Target, an RNase H type-1 domain-containing protein from Falseniella ignava: MIQIYTDAAYHPVQKTAGIGIVIDGAQRYQYQYYLTDVDDNHQTEFAAAIIAMHHLKGIASPIELIQYQSDSQIVIDSIHKRYAKKERYERLLENLLRYIDAYSLFFAKWVSERDNRYADQLARQALHQAKEAIPIDQLCLRFDCDQN

Starting binder, an antibody Fv: VH: QVQLLESGGKLVKPGGSLRLSCAASGFTFRFFNMIWIRQAPGKGLEWISYISIYSGNIIYADSLMGRFTISRDNAKNSLYLQMNSLRTEDTAVYYCARRDNAFVFYPNEPYYDEHWGQGTLVTVSS VL: DIVMTQSPLSLPVTPGEPASISCRSSQSLVASDDLILLEWYLQKPGQSPQLLIYLVSNRASGVPDRFSGSGSGTDFTLKISRVEAEDAGVYYCMQALQFPYTFGGGTKVEIK

This is the structural model for those sequences.
Amino acid sequence: MIQIYTDAAYHPVQKTAGIGIVIDGAQRYQYQYYLTDVDDNHQTEFAAAIIAMHHLKGIASPIELIQYQSDSQIVIDSIHKRYAKKERYERLLENLLRYIDAYSLFFAKWVSERDNRYADQLARQALHQAKEAIPIDQLCLRFDCDQN
Amino acid sequence: QVQLLESGGKLVKPGGSLRLSCAASGFTFRFFNMIWIRQAPGKGLEWISYISIYSGNIIYADSLMGRFTISRDNAKNSLYLQMNSLRTEDTAVYYCARRDNAFVFYPNEPYYDEHWGQGTLVTVSS
Amino acid sequence: DIVMTQSPLSLPVTPGEPASISCRSSQSLVASDDLILLEWYLQKPGQSPQLLIYLVSNRASGVPDRFSGSGSGTDFTLKISRVEAEDAGVYYCMQALQFPYTFGGGTKVEIK
Repeated sequence: MIQIYTDAAYHPVQKTAGIGIVIDGAQRYQYQYYLTDVDDNHQTEFAAAIIAMHHLKGIASPIELIQYQSDSQIVIDSIHKRYAKKERYERLLENLLRYIDAYSLFFAKWVSERDNRYADQLARQALHQAKEAIPIDQLCLRFDCDQN
Repeated sequence: QVQLLESGGKLVKPGGSLRLSCAASGFTFRFFNMIWIRQAPGKGLEWISYISIYSGNIIYADSLMGRFTISRDNAKNSLYLQMNSLRTEDTAVYYCARRDNAFVFYPNEPYYDEHWGQGTLVTVSS
Repeated sequence: DIVMTQSPLSLPVTPGEPASISCRSSQSLVASDDLILLEWYLQKPGQSPQLLIYLVSNRASGVPDRFSGSGSGTDFTLKISRVEAEDAGVYYCMQALQFPYTFGGGTKVEIK
């Protein structure tokens, strides 16, 4: 089984976000990213999930059990319902679901902020370090998530 | 109201081919993984195939590999099972079902939704 | 493949009495603390199967509270506290931990 934790630390004034990702299986992987030109905090939580799924392709086989965890209610709810109200979240959700579609045993779980504190710490560190900025409109170019 | 309606079951000779259809209504079909299950007369249930939302993951029971092909058309809200080289042991009622493997451990309790069709009978006999 | 073994194969029950059905798996169905991939189905005479219980103990929508599931690891139980005439049919356990999904052989509940 592989467990994934994601979190984003959003700065509403600067319109930036730190991304923290943990992928825990046979080995433990952790990633940090810094995003710019972000419109809102929900966008950053979807971005964290998309980046995590990008990295998972090199780690997991299609039949492996994957448990994805986030403290973002909108991301967990959107994965479950396969629906998001706003068009920009719907596009992000579609990109995320196309990654998820490769796995036969994928389960999404909401966790409290306390139970997500390591991913939160990685996200906060990435926000404060502010290095190697990725503009949000280049997310799919950088992580190959736009399949149109 | 969620509905799944299988069709195409009939009498076929051994070695023949048959295509089953499953028409979905009352829900957003493209959001659900789909499975086929069969039940030989007087026998138990056997899972036979799985297809993911975008067909990115397709899995068959080992005993059926190479003879059956699952597919879906999300624009037509339809699931298909192409059956080739049919044998007498393939005689069964074939059910389609939507399969949700997104167990939401949302703050209070898990949520799971599943629905089966009424089945269509395939008879393979000389 | 994970083998699912049910007992009894046939269970005659007097209306209003309790019933208990056992299911055993050839390996643990525990994926994590809260992810134990065991389901129960009921197939009433002339009908398609319907989901009764998921994740060991969670009742599906519309399932009466006289139905309860329990167990962990490899041992699972479905209980009916007070059997009613409409409960007649064949009960199946199923594991969804890995492909192929596999069902128990079934338990036929008959109301006398």

The site spans target helices and a loop bearing His80, Arg82 and Asp101, along with a strand bearing Phe107, Lys109 and Trp110. Binder residues are marked HC (heavy chain) or LC (light chain), and unmarked residues are the target's. Numbering is sequential along each chain, with no antibody scheme. All structures and binding effects here, however plausible, are computed rather than measured. Each design is built on and compared with the reference, the best design so far.

The first design changes HC Phe105, a CDR-H3 residue resting against Lys109, to Glu. The predicted effect on binding is a large loss. No reliable pose emerges, but the ring probably offers packing that a carboxylate cannot replace, even beside a lysine.

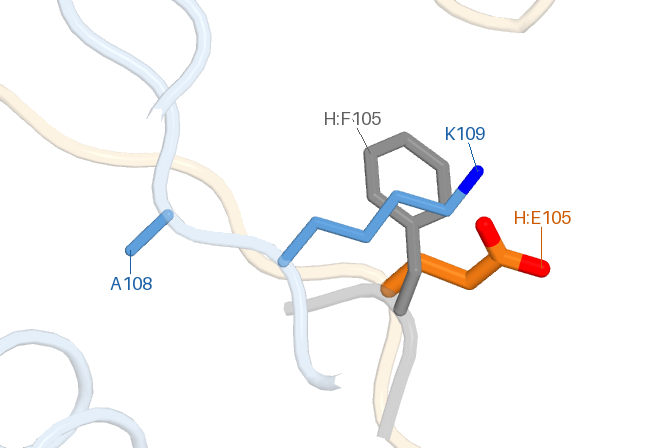
HC Phe105 to Glu near Ala108 and Lys109, with the old side chain gray, the new one orange and target residues blue. Each close-up shows one of several predicted models, with close polar atoms joined by dashes; the text counts only contacts that most of the models share.

Next, HC Ile53 changes to Leu and HC Phe103 to Tyr. The former touches Arg82 and hydrogen-bonds to Asp101 through its backbone, while the latter meets Phe107. The model says the pair greatly weakens the interface. Without a dependable structure, neither change can be singled out.

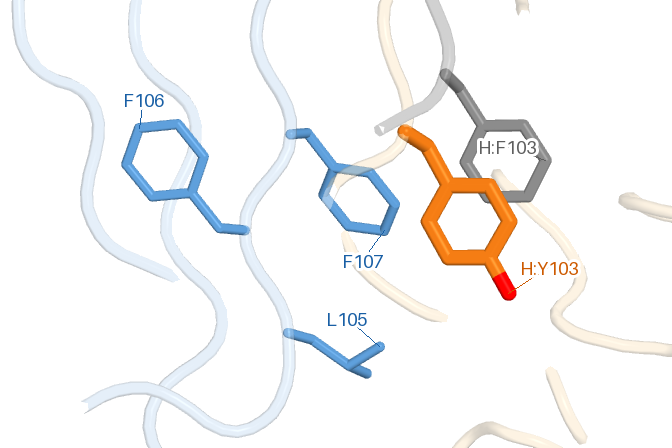
HC Phe103 to Tyr, with Leu105, Phe106 and Phe107.

LC Gln98, which grazes Leu105 from CDR-L3, changes to Leu. Next to the reference, this variant is predicted to bind far worse. Its placement is uncertain, and so faint a contact does not explain the drop.

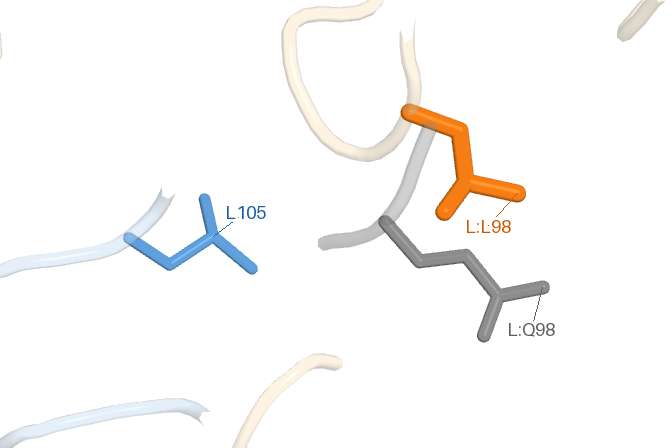
LC Gln98 to Leu, beside Leu105.

In CDR-H2, HC Tyr54 changes to Asp and HC Gly56 to Leu. Both backbones hydrogen-bond to Asp101, and the tyrosine lies against Leu97, Arg98 and Asp101. Put simply, the binder is expected to stick less tightly. The pose shifts, leaving HC Asp54 touching only Arg98 and HC Leu56 without a steady partner. HC Ser52 also loses its bonds to Asp101, and these losses apparently outweigh new contacts in CDR-H1.

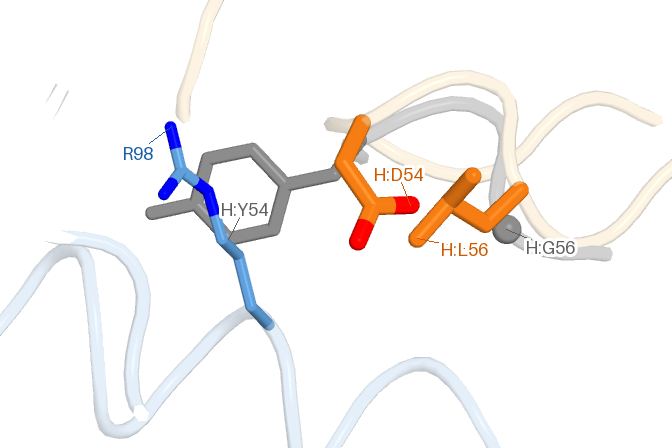
HC Tyr54 to Asp and HC Gly56 to Leu near Arg98, with the old binder laid onto the new pose.

HC Phe31 to Asp comes with LC Phe99 to Tyr. The first, in CDR-H1, touches Arg82 and Tyr83, with a backbone hydrogen bond to Arg82. The second touches Ser104. In the prediction, the pair renders the binder far less sticky. No trustworthy pose is available to show why.

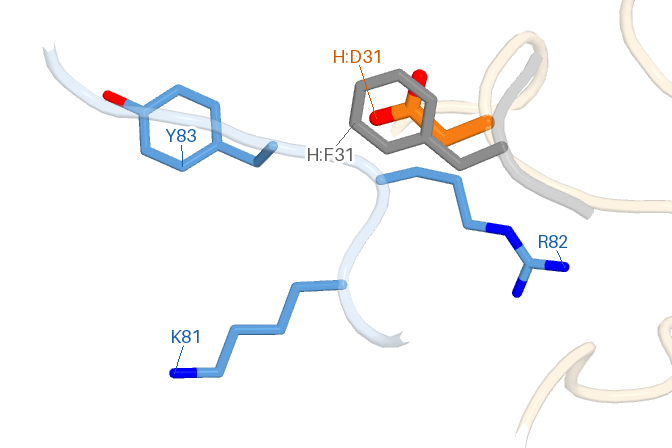
HC Phe31 to Asp near Lys81, Arg82 and Tyr83, with the variant laid onto the earlier pose.

LC Asp34, which forms a salt bridge from CDR-L1 to Lys109, changes to Leu. The modelled binder then holds on more loosely than the reference. Leucine only brushes Lys109, and LC Ser32 loses its hydrogen bond to Gln67. The missing charge pair is the likely cause.

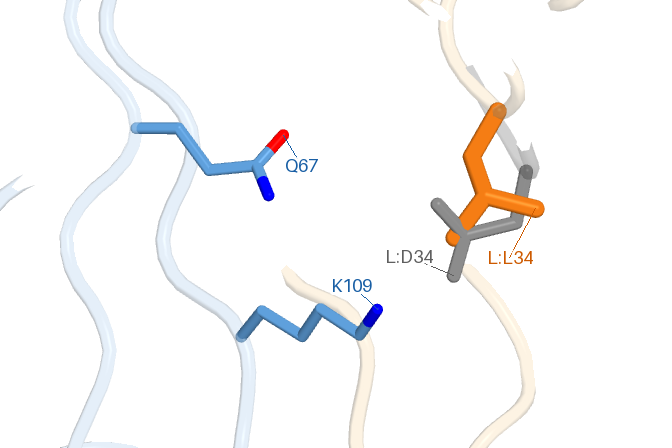
LC Asp34 to Leu, with Gln67 and Lys109.

HC Gly56, whose backbone bonds to Asp101, changes to His, while HC Asp100, salt-bridged to Arg82, changes to Glu. The computed binding call is a large loss. The complex is poorly defined, though either larger side chain might crowd its loop.

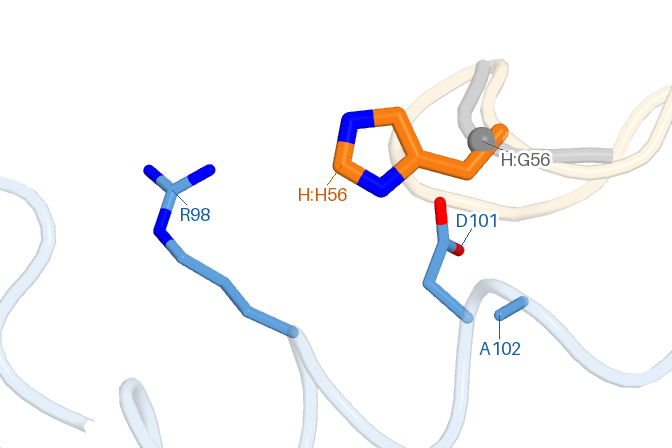
HC Gly56 to His near Arg98, Asp101 and Ala102, with the variant laid onto the earlier pose.

HC Asp100, the CDR-H3 partner of Arg82, changes to Asn, and LC Asp33, which has no steady target contact, to Glu. The model says this strengthens the interface, and both changes enter the reference. HC Asn100 hydrogen-bonds to Arg82 and the His80 backbone. HC Arg30 gains salt bridges to Glu90 and Glu94, while CDR-H2 sheds some contacts. An amide both donates and accepts hydrogen bonds, which may suit this spot, but neither change is tested alone.

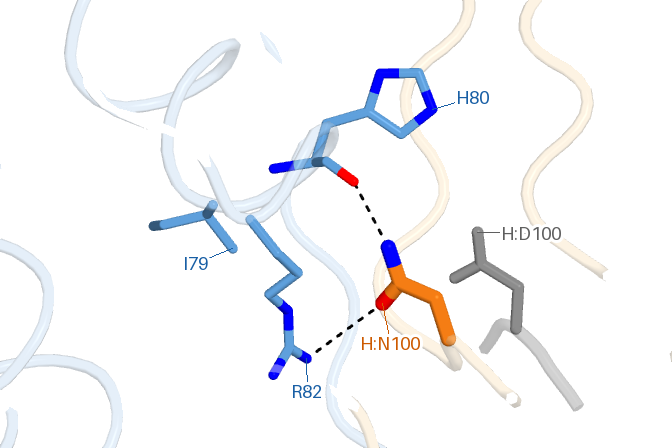
HC Asp100 to Asn, with Ile79, His80 and Arg82.

HC Phe31, now against Arg82, Glu90, Leu93, Glu94 and Leu97, changes to Glu. LC Leu35, against Leu65 and Phe107, changes to Ile. Predicted binding is worse than for the reference. HC Glu31 keeps only Arg82, LC Ile35 keeps only Phe107, and the HC Arg30 salt bridges disappear. A carboxylate plausibly fits poorly among the helix's leucines and glutamates, although either change could contribute.

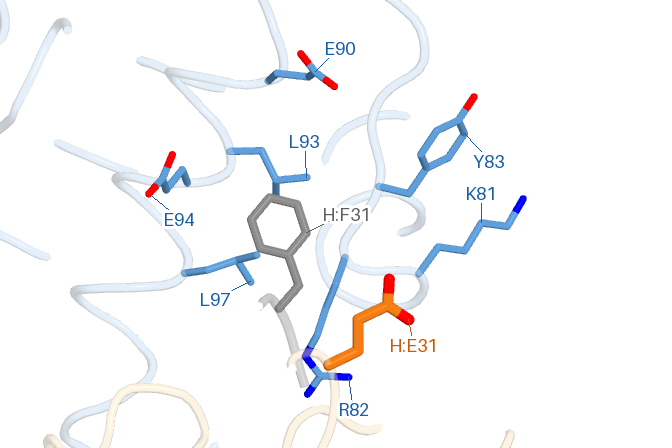
HC Phe31 to Glu, with Arg82, Glu90, Leu93, Glu94 and Leu97.

HC Phe31, on that same patch, changes to Gln, and HC Tyr54, which now hydrogen-bonds to Glu94 and touches Arg98, to Gly. The binder is expected to stick much less tightly. It finds no convincing pose, perhaps because two rings that cover the helix are removed at once.

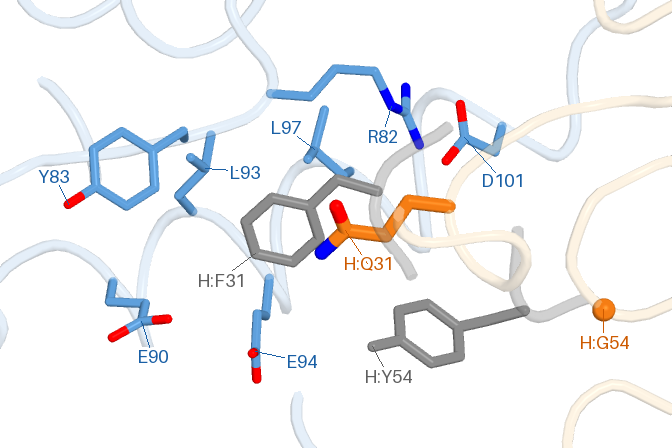
HC Phe31 to Gln and HC Tyr54 to Gly, with Arg82, Glu94, Leu97 and Asp101.

HC Val104, nestled against Ile76 and His80, changes to Ile. This renders the modelled binder less sticky. Isoleucine touches the same residues, so the contacts leave the result unexplained, though space may be tight.

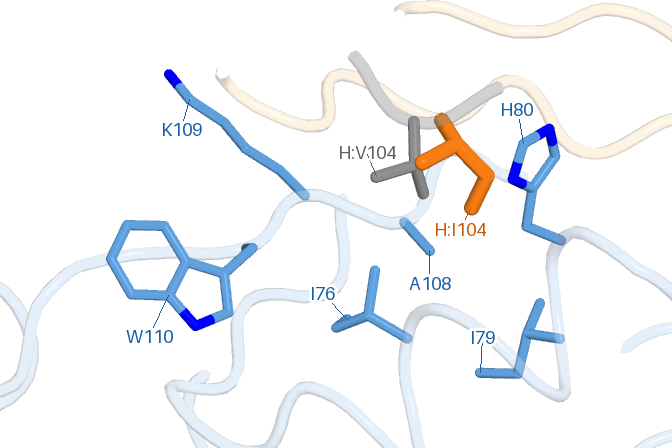
HC Val104 to Ile, with Ile76, Ile79, His80 and Trp110.

LC Leu37, which leans on Phe107 from CDR-L1, changes to Trp. The binder's predicted hold is far looser than that of the reference. No clear pose results, and the indole may simply be too bulky here.

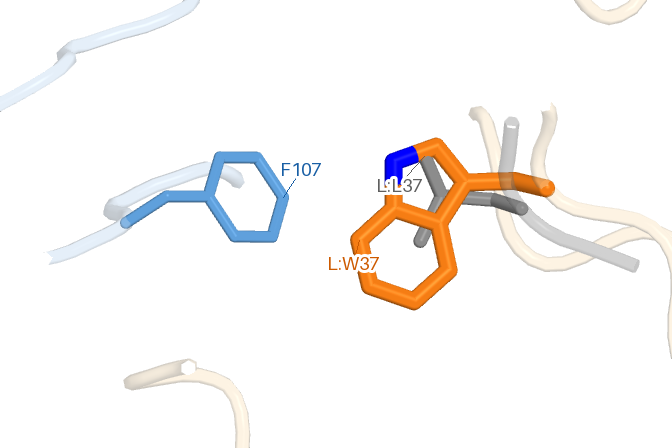
LC Leu37 to Trp, beside Phe107.

HC Asn100, hydrogen-bonded to His80 and Arg82, changes to Ile, and HC Asp113, with no lasting target contact, to Tyr. The computed call is a loss of binding. HC Ile100 still touches Arg82, and HC Tyr113 reaches His80 and Lys81. The added packing seemingly fails to repay the lost hydrogen bonds.

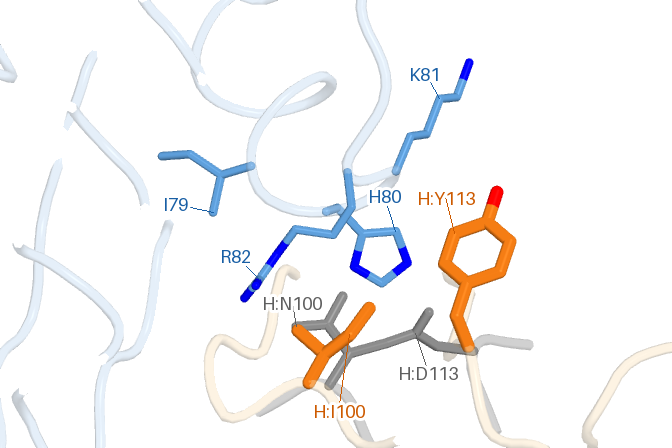
HC Asn100 to Ile and HC Asp113 to Tyr, with His80, Lys81 and Arg82.

HC Phe103, lying against Phe107, changes to Tyr on its own. The model says the interface strengthens, and this becomes the reference. HC Tyr103 keeps the ring contact and pairs its backbone with those of Phe106 and Ala108. Since these are main-chain bonds, the hydroxyl probably helps indirectly, by settling CDR-H3 along the strand. The earlier loss with this change may therefore reflect HC Ile53 to Leu, or the different reference.

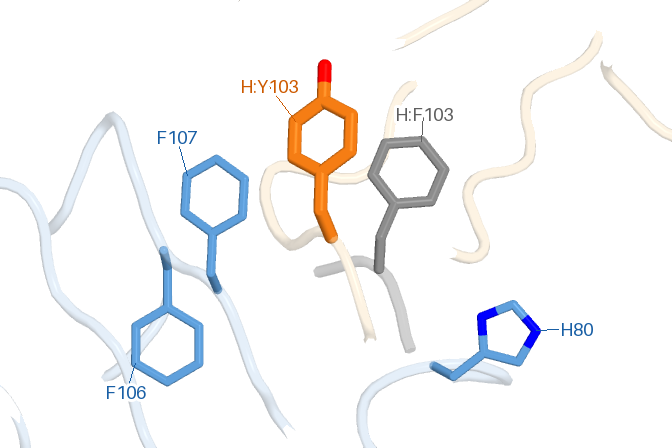
HC Phe103 to Tyr, with His80, Phe106 and Phe107.

HC Asn100 to Gly is paired with LC Leu35 to Ile. The asparagine bonds to His80 and Arg82, and the leucine touches Leu65 and Phe107. Next to the reference, predicted binding is far worse. HC Gly100 scarcely reaches Arg82, HC Asn101 loses its own bond to that arginine, and LC Ile35 again misses Leu65. A weaker grip on Arg82 and a floppier loop may both contribute.

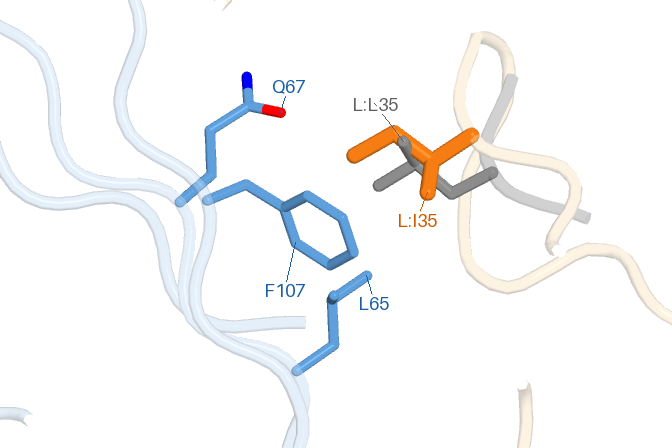
LC Leu35 to Ile, with Leu65, Gln67 and Phe107.

HC Phe32, touching Arg82 from CDR-H1, changes to Asn, and LC Phe99, by now without a steady contact, to Tyr. The binder is expected to stick more tightly, and both changes are kept. HC Asn32 still meets Arg82, LC Tyr99 grazes Ser104, and HC Asn101 gains a backbone bond with Phe106. Closer strand pairing may outweigh hydrogen bonds lost at Asp101 and His80, but the credit cannot be divided between the changes.

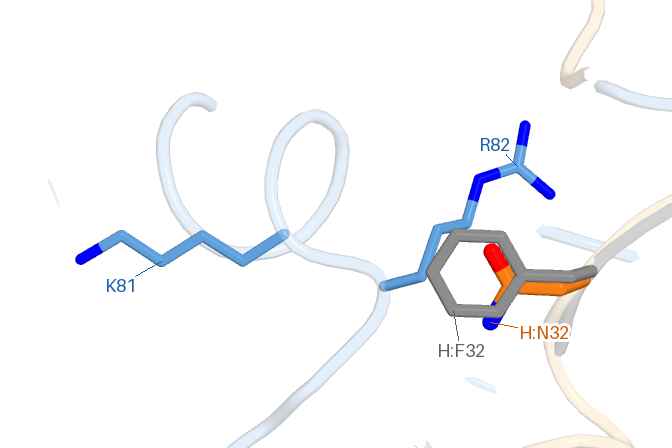
HC Phe32 to Asn, with Lys81 and Arg82.

That design is the best overall, with a confidently modelled interface and far better predicted binding than the start. It carries HC Phe32 to Asn, HC Asp100 to Asn, HC Phe103 to Tyr, LC Asp33 to Glu and LC Phe99 to Tyr.

Final binder: VH: QVQLLESGGKLVKPGGSLRLSCAASGFTFRFNNMIWIRQAPGKGLEWISYISIYSGNIIYADSLMGRFTISRDNAKNSLYLQMNSLRTEDTAVYYCARRNNAYVFYPNEPYYDEHWGQGTLVTVSS VL: DIVMTQSPLSLPVTPGEPASISCRSSQSLVASEDLILLEWYLQKPGQSPQLLIYLVSNRASGVPDRFSGSGSGTDFTLKISRVEAEDAGVYYCMQALQYPYTFGGGTKVEIK

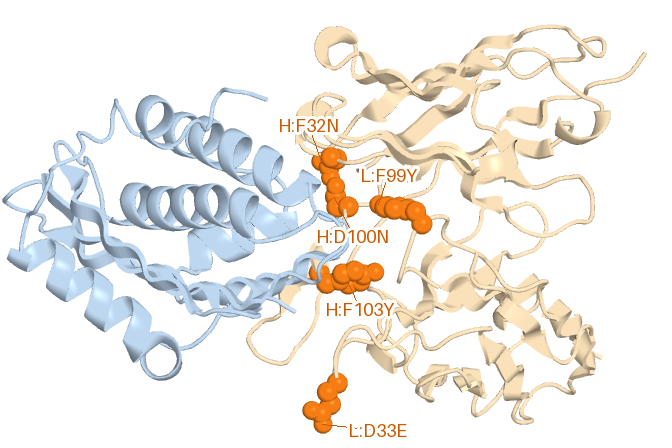
The final complex, target pale blue and binder pale orange, with side chains that differ from the start as orange spheres.

The predictions favor a binder whose CDR-H3 pairs with the target strand from Phe106 to Trp110, through the backbones of HC Asn101, HC Tyr103 and HC Phe105, while HC Tyr106 engages Ile76, Asp77 and Trp110. Single changes favor Tyr over Phe at HC 103, Val over Ile at HC 104, a ring over an acid at HC 105, an acid facing Lys109 at LC 34, and Leu over bulky Trp at LC 37. They also favor keeping LC Gln98, for reasons the contacts do not reveal.

Paired changes suggest, less firmly, an amide at HC 100 beside Arg82, aromatic rings at HC 31 and HC 54 against the helix around Glu94, and Leu at LC 35 spanning Leu65 and Phe107. On the same evidence, the predictions disfavor acids in place of those rings, large side chains at HC 56, and Glu, Ile or Gly at HC 100.